Design review: a minibinder against a Flavobacterium DUF4296 domain-containing protein

A helix-borne tyrosine, flanked by leucine and glutamate, was the most distinctive residue of the site on this DUF4296 domain-containing protein from Flavobacterium. The binder was a 66-residue minibinder. All structures and binding effects described here were predicted by computation, and none was measured.

Target sequence: MKKIFAFVVLFFAFTMNSFAQQEEVREEIALLAKSDAKEITEYLELGDTELSDFYRLFYYKHDELSKSTNEERKAVISKSVKASIEASITPDKLKKLNTNPKLFKKLTH

Starting binder sequence: SEEIDRAIEELERLIREIKDPNAALVMWFPLRRLRRMKREGADEEEIREYIKIFYKALSYVEELEA

Folding the sequences together gives this model.
Amino acid sequence: MKKIFAFVVLFFAFTMNSFAQQEEVREEIALLAKSDAKEITEYLELGDTELSDFYRLFYYKHDELSKSTNEERKAVISKSVKASIEASITPDKLKKLNTNPKLFKKLTH
Amino acid sequence: SEEIDRAIEELERLIREIKDPNAALVMWFPLRRLRRMKREGADEEEIREYIKIFYKALSYVEELEA
Repeated sequence: MKKIFAFVVLFFAFTMNSFAQQEEVREEIALLAKSDAKEITEYLELGDTELSDFYRLFYYKHDELSKSTNEERKAVISKSVKASIEASITPDKLKKLNTNPKLFKKLTH
Repeated sequence: SEEIDRAIEELERLIREIKDPNAALVMWFPLRRLRRMKREGADEEEIREYIKIFYKALSYVEELEA
């Protein structure tokens, strides 16, 4: 009985630690994505629908970057995100974003 | 126009071929915007520009899955 109890306790401790680490990574990605989505929507004066759509795009960006160990792959992720932003806003908003290349680079990396 | 309709159908087919469901989910949002632009009678040249950008975005997703 003591051996089985010790094994069960160690199994729970191990699984709880792994679960907490995964949740911390997902929480960080969510916070980064919310920050990016807030920044673009406030700068371009967009609404709640666009905020939600951009949150999902930037969650994808940060999640993919966090998984990538290859600079070439990170560059493709950045190009994909940039193209997705360009496909998601009106020409007037894109022109405005292009006048702030520092922000645009921050949002795509 | 019929040209734009065919392009939109092709874009939808390409999204359905994306292997990563999170990438596919992200691509559905600009497709819905493109369909709304057409339904609301946006200028066809503007629609063609969005289609070009959309193909570019999908080509990068395809590269990531290669």

That tyrosine was the target's Tyr60, and the binder had a Tyr60 of its own. At the start, the binder's second helix lay across the target's Asp53, Arg56, Leu57 and Tyr60, while its third ran along the target from Arg73 to Pro91. Every change below was made to the binder, and the starting design served as the first lead.

Trial 1. Changing methionine 27 to glutamine and isoleucine 53 to phenylalanine raised predicted affinity. Position 27, in the second helix, only grazed the target's Ser84 before and after. In the third helix, Ile53 had rested against the target's Ala83, Glu86 and Ala87, whereas the phenylalanine gave up Ala83 and reached Leu94. Extra nonpolar burial was a plausible benefit, but neither change was tested alone. Both were carried forward in the current lead.

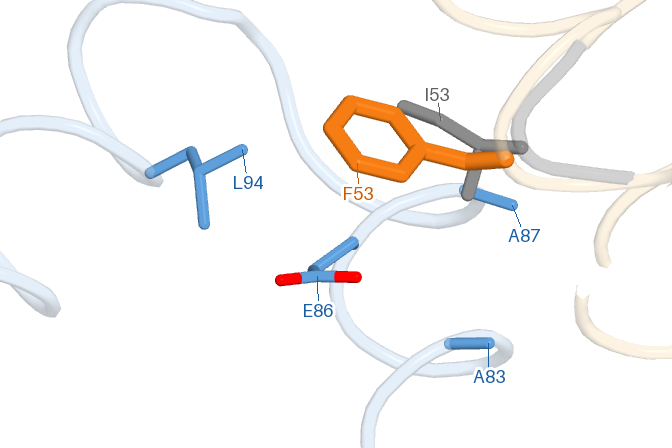
Isoleucine 53 to phenylalanine, with the old side chain in gray, the new one in orange and the target's Ala83, Glu86, Ala87 and Leu94 in blue. Each close-up shows one of several predicted models, with close polar atoms joined by dashes; a bond that most other predictions lack is treated as absent in the text.

Trial 2. Leucine 25 to glutamate, in the second helix, left predicted affinity about the same. The leucine had made no lasting contact, and the glutamate formed a salt bridge with the target's Arg56. An ion pair at the edge of an interface may only repay the cost of displacing water. The leucine stayed.

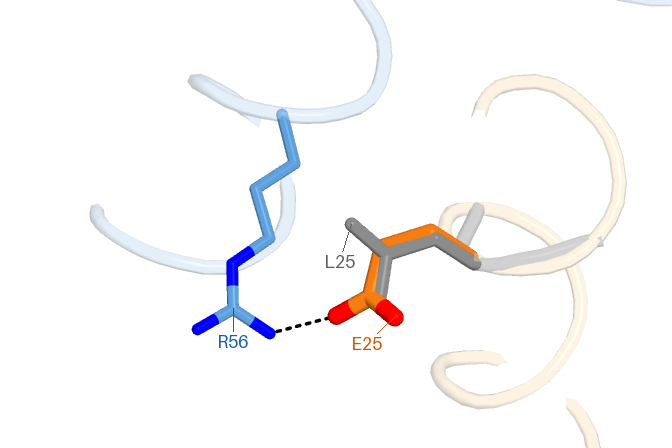
Leucine 25 to glutamate, shown with the target's Arg56.

Trial 3. Asparagine 22 to leucine, combined with tyrosine 60 to alanine, was predicted to impair binding severely. The binder's Asn22, in the second helix, had brushed the target's Tyr60, and the binder's Tyr60, in the third, had lain against the target's Val76, Lys79 and Ser80. The variant could not be placed reliably on the target, and this trial alone could not divide the blame. Neither change was kept.

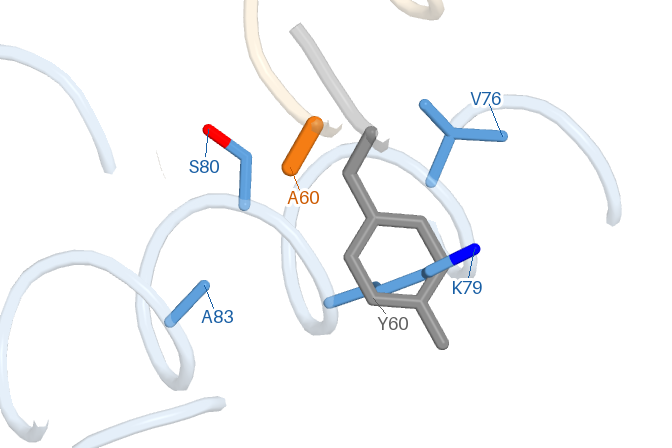
Tyrosine 60 to alanine, shown with the target's Val76, Lys79, Ser80 and Ala83.

Trial 4. Tyrosine 60 to alanine by itself was expected to hurt greatly. Again no dependable binding arrangement emerged, so this change sufficed for a loss like that in trial 3. A methyl group presumably could not replace the broad ring covering the target's Val76, Lys79 and Ser80. The tyrosine was retained.

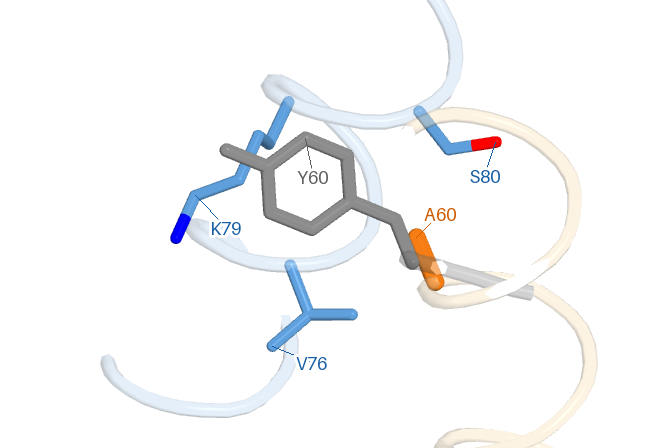
Tyrosine 60 to alanine, with the target's Val76, Lys79 and Ser80.

Trial 5. Phenylalanine 29 to methionine, in the second helix, had little effect on predicted binding. The ring had touched the target's Asp53, Phe54 and Ser88; methionine exchanged Phe54 for Leu57, and the binder's Arg33 lost its hydrogen bond to the Ser88 backbone. A long, flexible nonpolar chain seemed an adequate substitute, but the current lead stood.

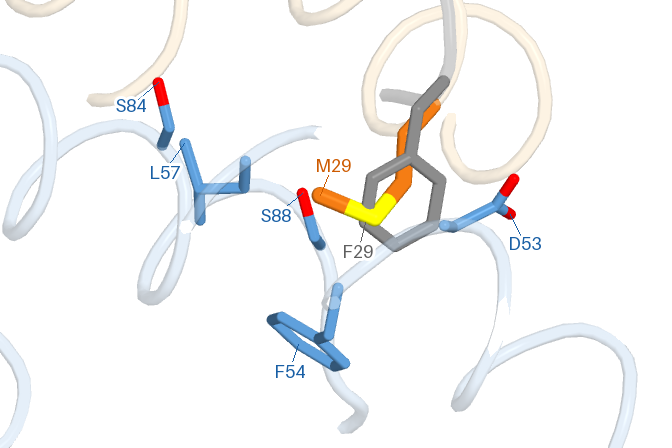
Phenylalanine 29 to methionine, among the target's Asp53, Phe54, Leu57, Ser84 and Ser88.

Trial 6. With valine 26 to leucine, in the second helix, predicted affinity was lower. Leucine kept the valine's contacts with the target's Leu57 and Tyr60 and added Arg56, while the binder's Tyr50 gained contact with the target's Pro91. These gains did not explain the loss, though the longer side chain may have fitted a snug space awkwardly. Valine remained.

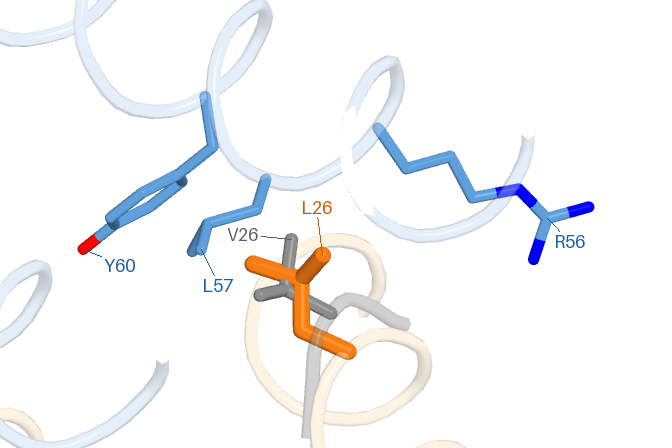
Valine 26 to leucine, beside the target's Arg56, Leu57 and Tyr60.

Trial 7. Tyrosine 60 to arginine was predicted to impair binding sharply. The model found no convincing placement for this variant, which was dropped. Arginine offered length but no aromatic ring, and its charge would have sat near the target's Lys79. Taken with the alanine result, this suggested that the surface around the target's Val76 needed a broad, uncharged partner.

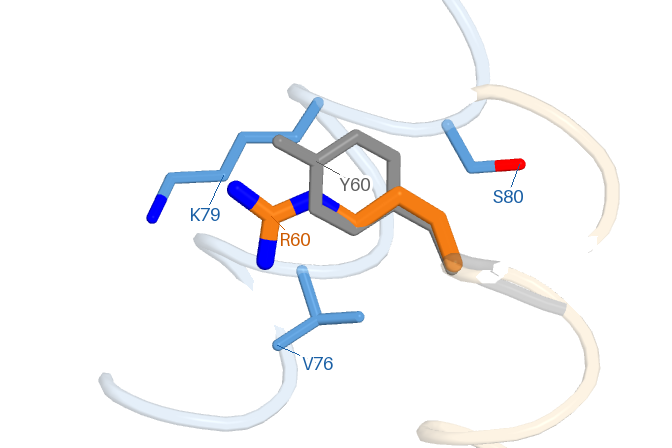
Tyrosine 60 to arginine, with the variant laid onto the earlier design's pose beside the target's Val76, Lys79 and Ser80.

Trial 8. Phenylalanine 53 to tyrosine was expected neither to help nor to hurt appreciably. Both rings met the target's Glu86, Ala87 and Leu94, so the added hydroxyl appeared to be tolerated without contributing anything. The current lead kept phenylalanine.

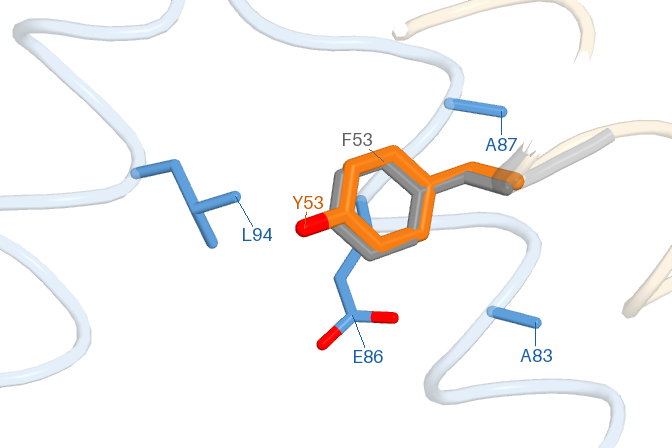
Phenylalanine 53 to tyrosine, near the target's Ala83, Glu86, Ala87 and Leu94.

Trial 9. Valine 26 to leucine together with alanine 57 to isoleucine gave a much lower predicted affinity. The binder's Ala57, in the third helix, had sat against the target's Ala83, and Val26 against the target's Leu57 and Tyr60; the variant's position on the target was too uncertain to read contacts from. Leucine alone had cost less, suggesting that the branched isoleucine added crowding, although it was never tested separately. Both changes were discarded.

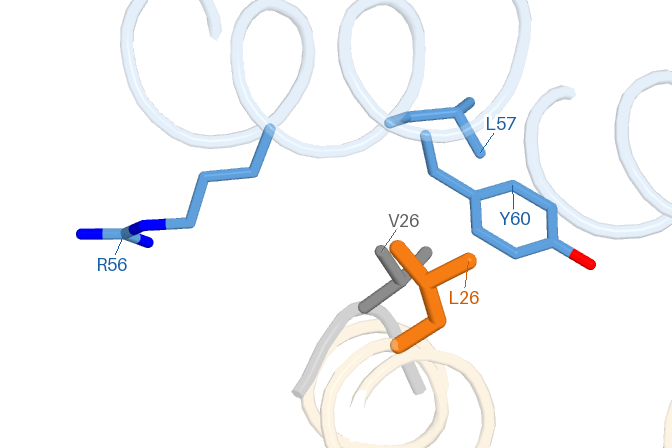
Valine 26 to leucine, with the target's Arg56, Leu57 and Tyr60.

Trial 10. Tyrosine 50 to lysine, in the third helix, was predicted to improve binding greatly. The tyrosine had contacted the target's Ala87, Ile89 and Thr90, hydrogen bonding to the backbone of the latter two. Lysine instead bonded to the backbones of Glu86 and Ile89 and lay along Ala87 and Pro91. A target helix ended here, and the exposed carbonyls at such an end probably suited a positive amino group on a flexible chain. This variant became the current lead.

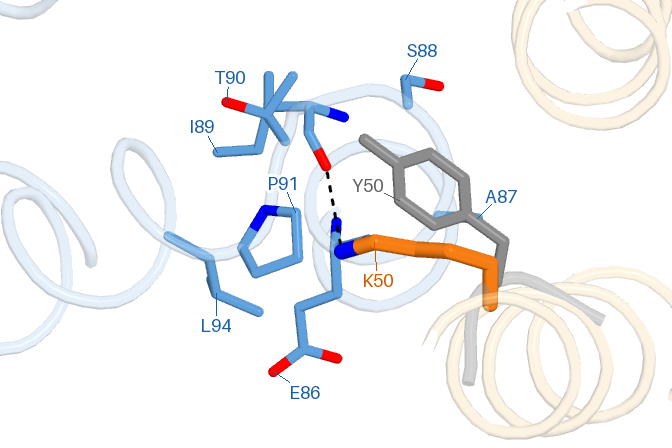
Tyrosine 50 to lysine, with the target's Glu86 through Pro91 and Leu94.

Trial 11. Phenylalanine 29 to valine was expected to hurt. Valine still touched the target's Asp53 but no longer reached Phe54 or Ser88. The binder's Val26 and Pro30 lost contact with the target's Arg56 and Ala87, respectively, and the salt bridge to Asp53 passed from the binder's Arg32 to Arg33. Since methionine had been tolerated, reach seemed to matter more than aromaticity. Phenylalanine was kept.

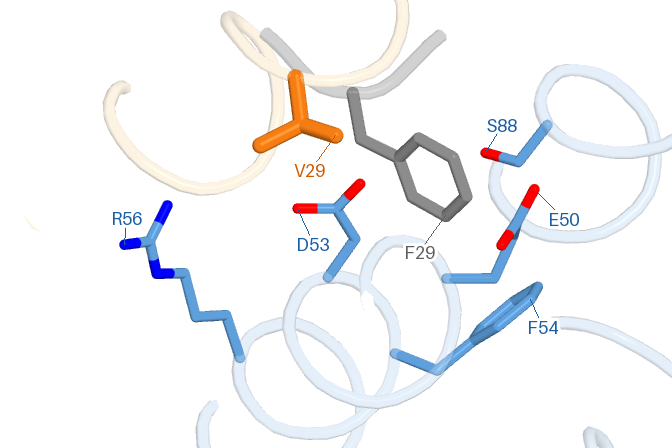
Phenylalanine 29 to valine, with the target's Glu50, Asp53, Phe54, Arg56 and Ser88.

Trial 12. Predicted affinity was far lower after changing lysine 56 to phenylalanine in the third helix. Lysine had leaned against the target's Ala83, which the ring hardly reached, and the binder's Gln27 lost a hydrogen bond to the target's Ser84. A rigid ring may have been unable to follow the lysine's path, though these modest differences did not fully explain so large a drop. The change was rejected.

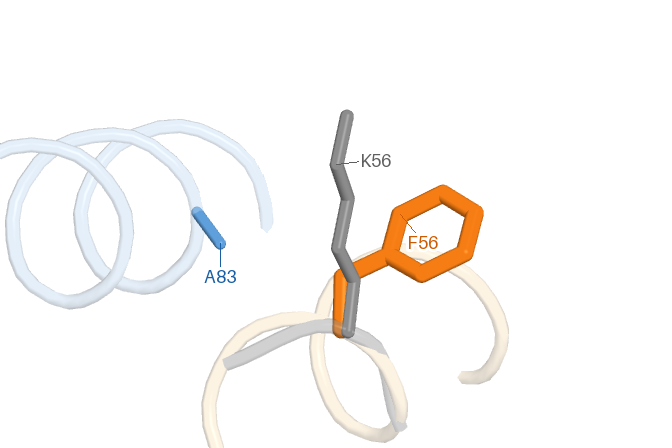
Lysine 56 to phenylalanine, next to the target's Ala83.

Trial 13. Leucine 25 to lysine made no real difference to predicted affinity. In the current lead the leucine touched the target's Arg56, whereas lysine held no persistent contact; elsewhere, the binder's Lys50 gained the target's Thr90. With either charge tolerated, position 25 looked peripheral, and leucine stayed.

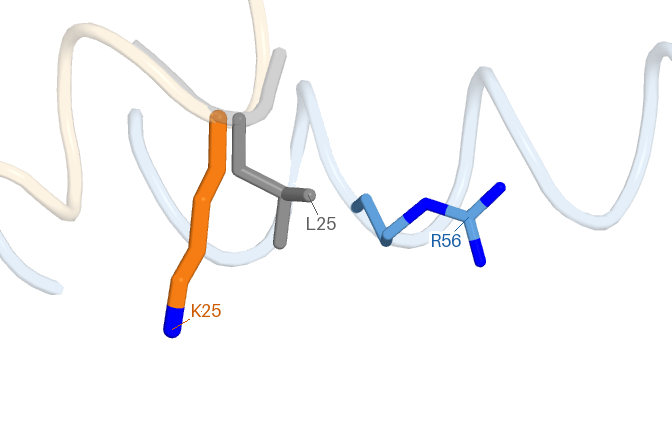
Leucine 25 to lysine, shown with the target's Arg56.

Trial 14. Leucine 64 to phenylalanine, near the end of the third helix, was predicted to impair binding heavily. The new residue preserved the backbone hydrogen bond to the target's Arg73 and the contacts with Arg73, Val76 and Ile77, and also reached the target's Glu64. No lost contact accounted for the result; the ring may have been too bulky, or may have shielded that glutamate from water. Leucine was retained.

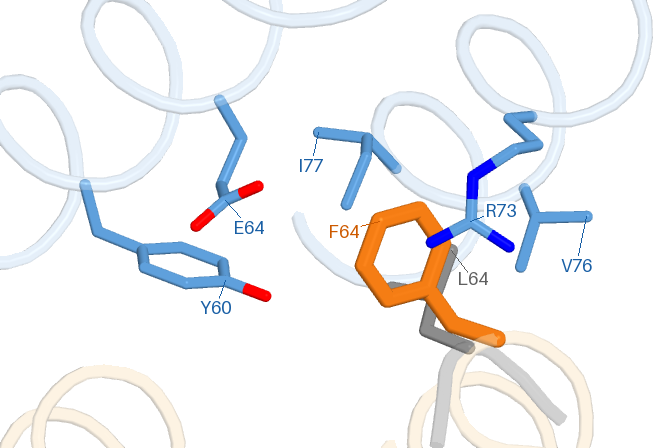
Leucine 64 to phenylalanine, among the target's Tyr60, Glu64, Arg73, Val76 and Ile77.

Trial 15. Arginine 32 to asparagine, in the second helix, lowered predicted affinity. The short, neutral amide lost arginine's salt bridge with the target's Asp53. The binder's Arg33 picked up that partner, and Phe29 shifted from the target's Phe54 to Arg56, while the binder's Val26 and Gln27 let go of Arg56 and Ser84, respectively. The rearrangement apparently could not replace the original pairing, and the change was not adopted.

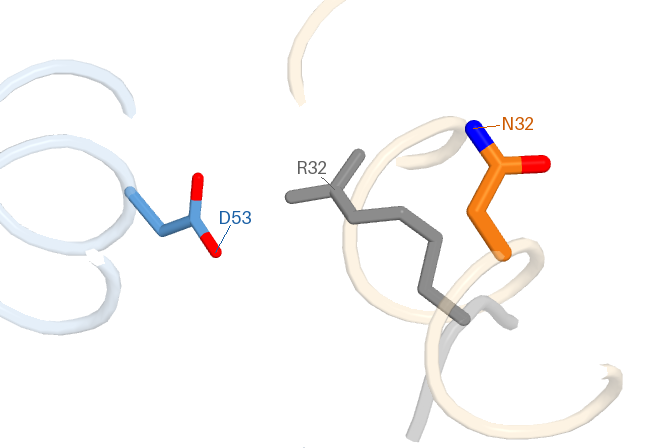
Arginine 32 to asparagine, with the target's Asp53.

Trial 16. Alanine 23 to phenylalanine, early in the second helix, was expected to hurt badly. Both residues contacted the target's Tyr60, but in the variant the binder's Leu64 no longer rested against the target's Arg73. The large ring may have wedged apart surfaces that alanine allowed to sit close. Alanine remained.

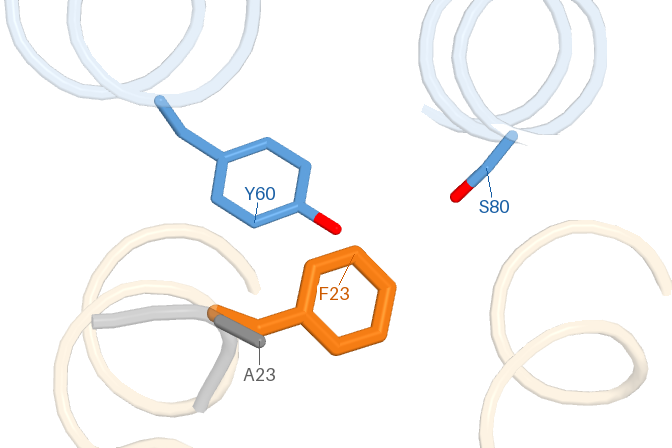
Alanine 23 to phenylalanine, beside the target's Tyr60 and Ser80.

Trial 17. Leucine 34 to isoleucine, in the second helix, gave a higher predicted affinity. Neither side chain engaged the target consistently. However, the binder's Met37, Lys50 and Ala57 gained contacts with the target's Pro91, Thr90 and Ser84, respectively, while Gln27 lost its hydrogen bond to Ser84. The benefit was probably indirect, perhaps through a small adjustment of the binder's helices. The change entered the current lead.

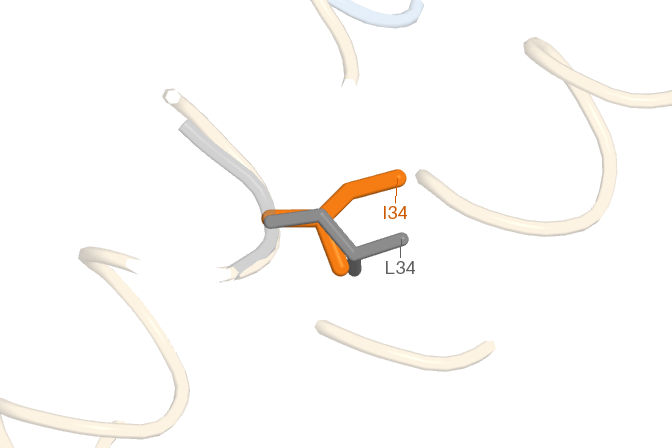
Leucine 34 to isoleucine, with no target residue close enough to be drawn.

Trial 18. Leucine 25 to serine left predicted binding essentially unchanged. Leucine's glancing contact with the target's Arg56 disappeared, as did the contact between the binder's Lys50 and the target's Thr90. This again suggested that position 25 contributed little, and the current lead stood.

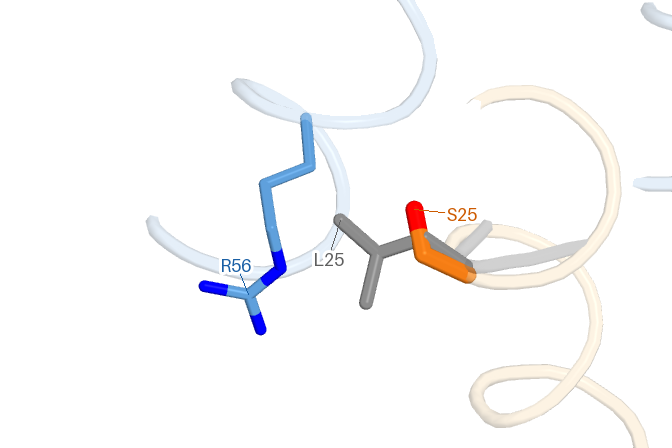
Leucine 25 to serine, shown with the target's Arg56.

Trial 19. Phenylalanine 29 to methionine, now tried in the current lead, was again predicted to bind about equally well. Methionine kept the target's Asp53, Phe54 and Ser88 and added Leu57. The binder's Gln27 regained its hydrogen bond to the target's Ser84, but Arg33 lost a salt bridge with the target's Glu50, and the binder's Lys50 lost Thr90. Gains and losses seemed to cancel, so phenylalanine stayed.

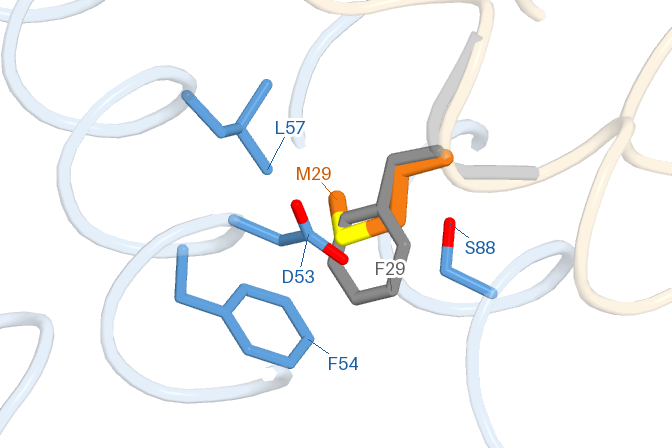
Phenylalanine 29 to methionine, among the target's Asp53, Phe54, Leu57 and Ser88.

The best design overall came from trial 17 and differed from the start by Gln27, Ile34, Lys50 and Phe53. Its predicted affinity was far higher than the starting design's, and its interface was modelled with confidence.

Final binder sequence: SEEIDRAIEELERLIREIKDPNAALVQWFPLRRIRRMKREGADEEEIREKIKFFYKALSYVEELEA

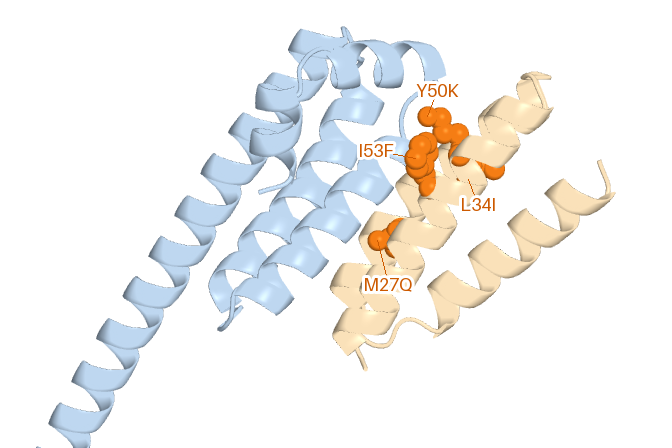
The whole final complex, with the target in pale blue, the binder in pale orange and the side chains that differ from the start as orange spheres.

Along the binder's third helix, the predictions favored tyrosine at 60 over the target's Val76, Lys79 and Ser80, and leucine at 64 against Arg73, Val76 and Ile77. They favored lysine at 50, bonded to the target's backbone at Glu86 and Ile89, and lysine at 56 beside Ala83. Either phenylalanine or tyrosine served at 53, facing the target's Leu94. Along the second helix, they favored compact residues at 23 and 26 against the target's Tyr60, a long nonpolar side chain at 29, arginine at 32 for the target's Asp53, and isoleucine at 34, away from the interface. Position 25 accepted every substitution tried.

The predictions argued against removing the ring at binder position 60, shortening 29 or 32, enlarging 26, and placing phenylalanine at 23, 56 or 64. Bulk at 57 was also suspect, on the evidence of a combined change only. At these positions a close fit appeared to matter more than added contact.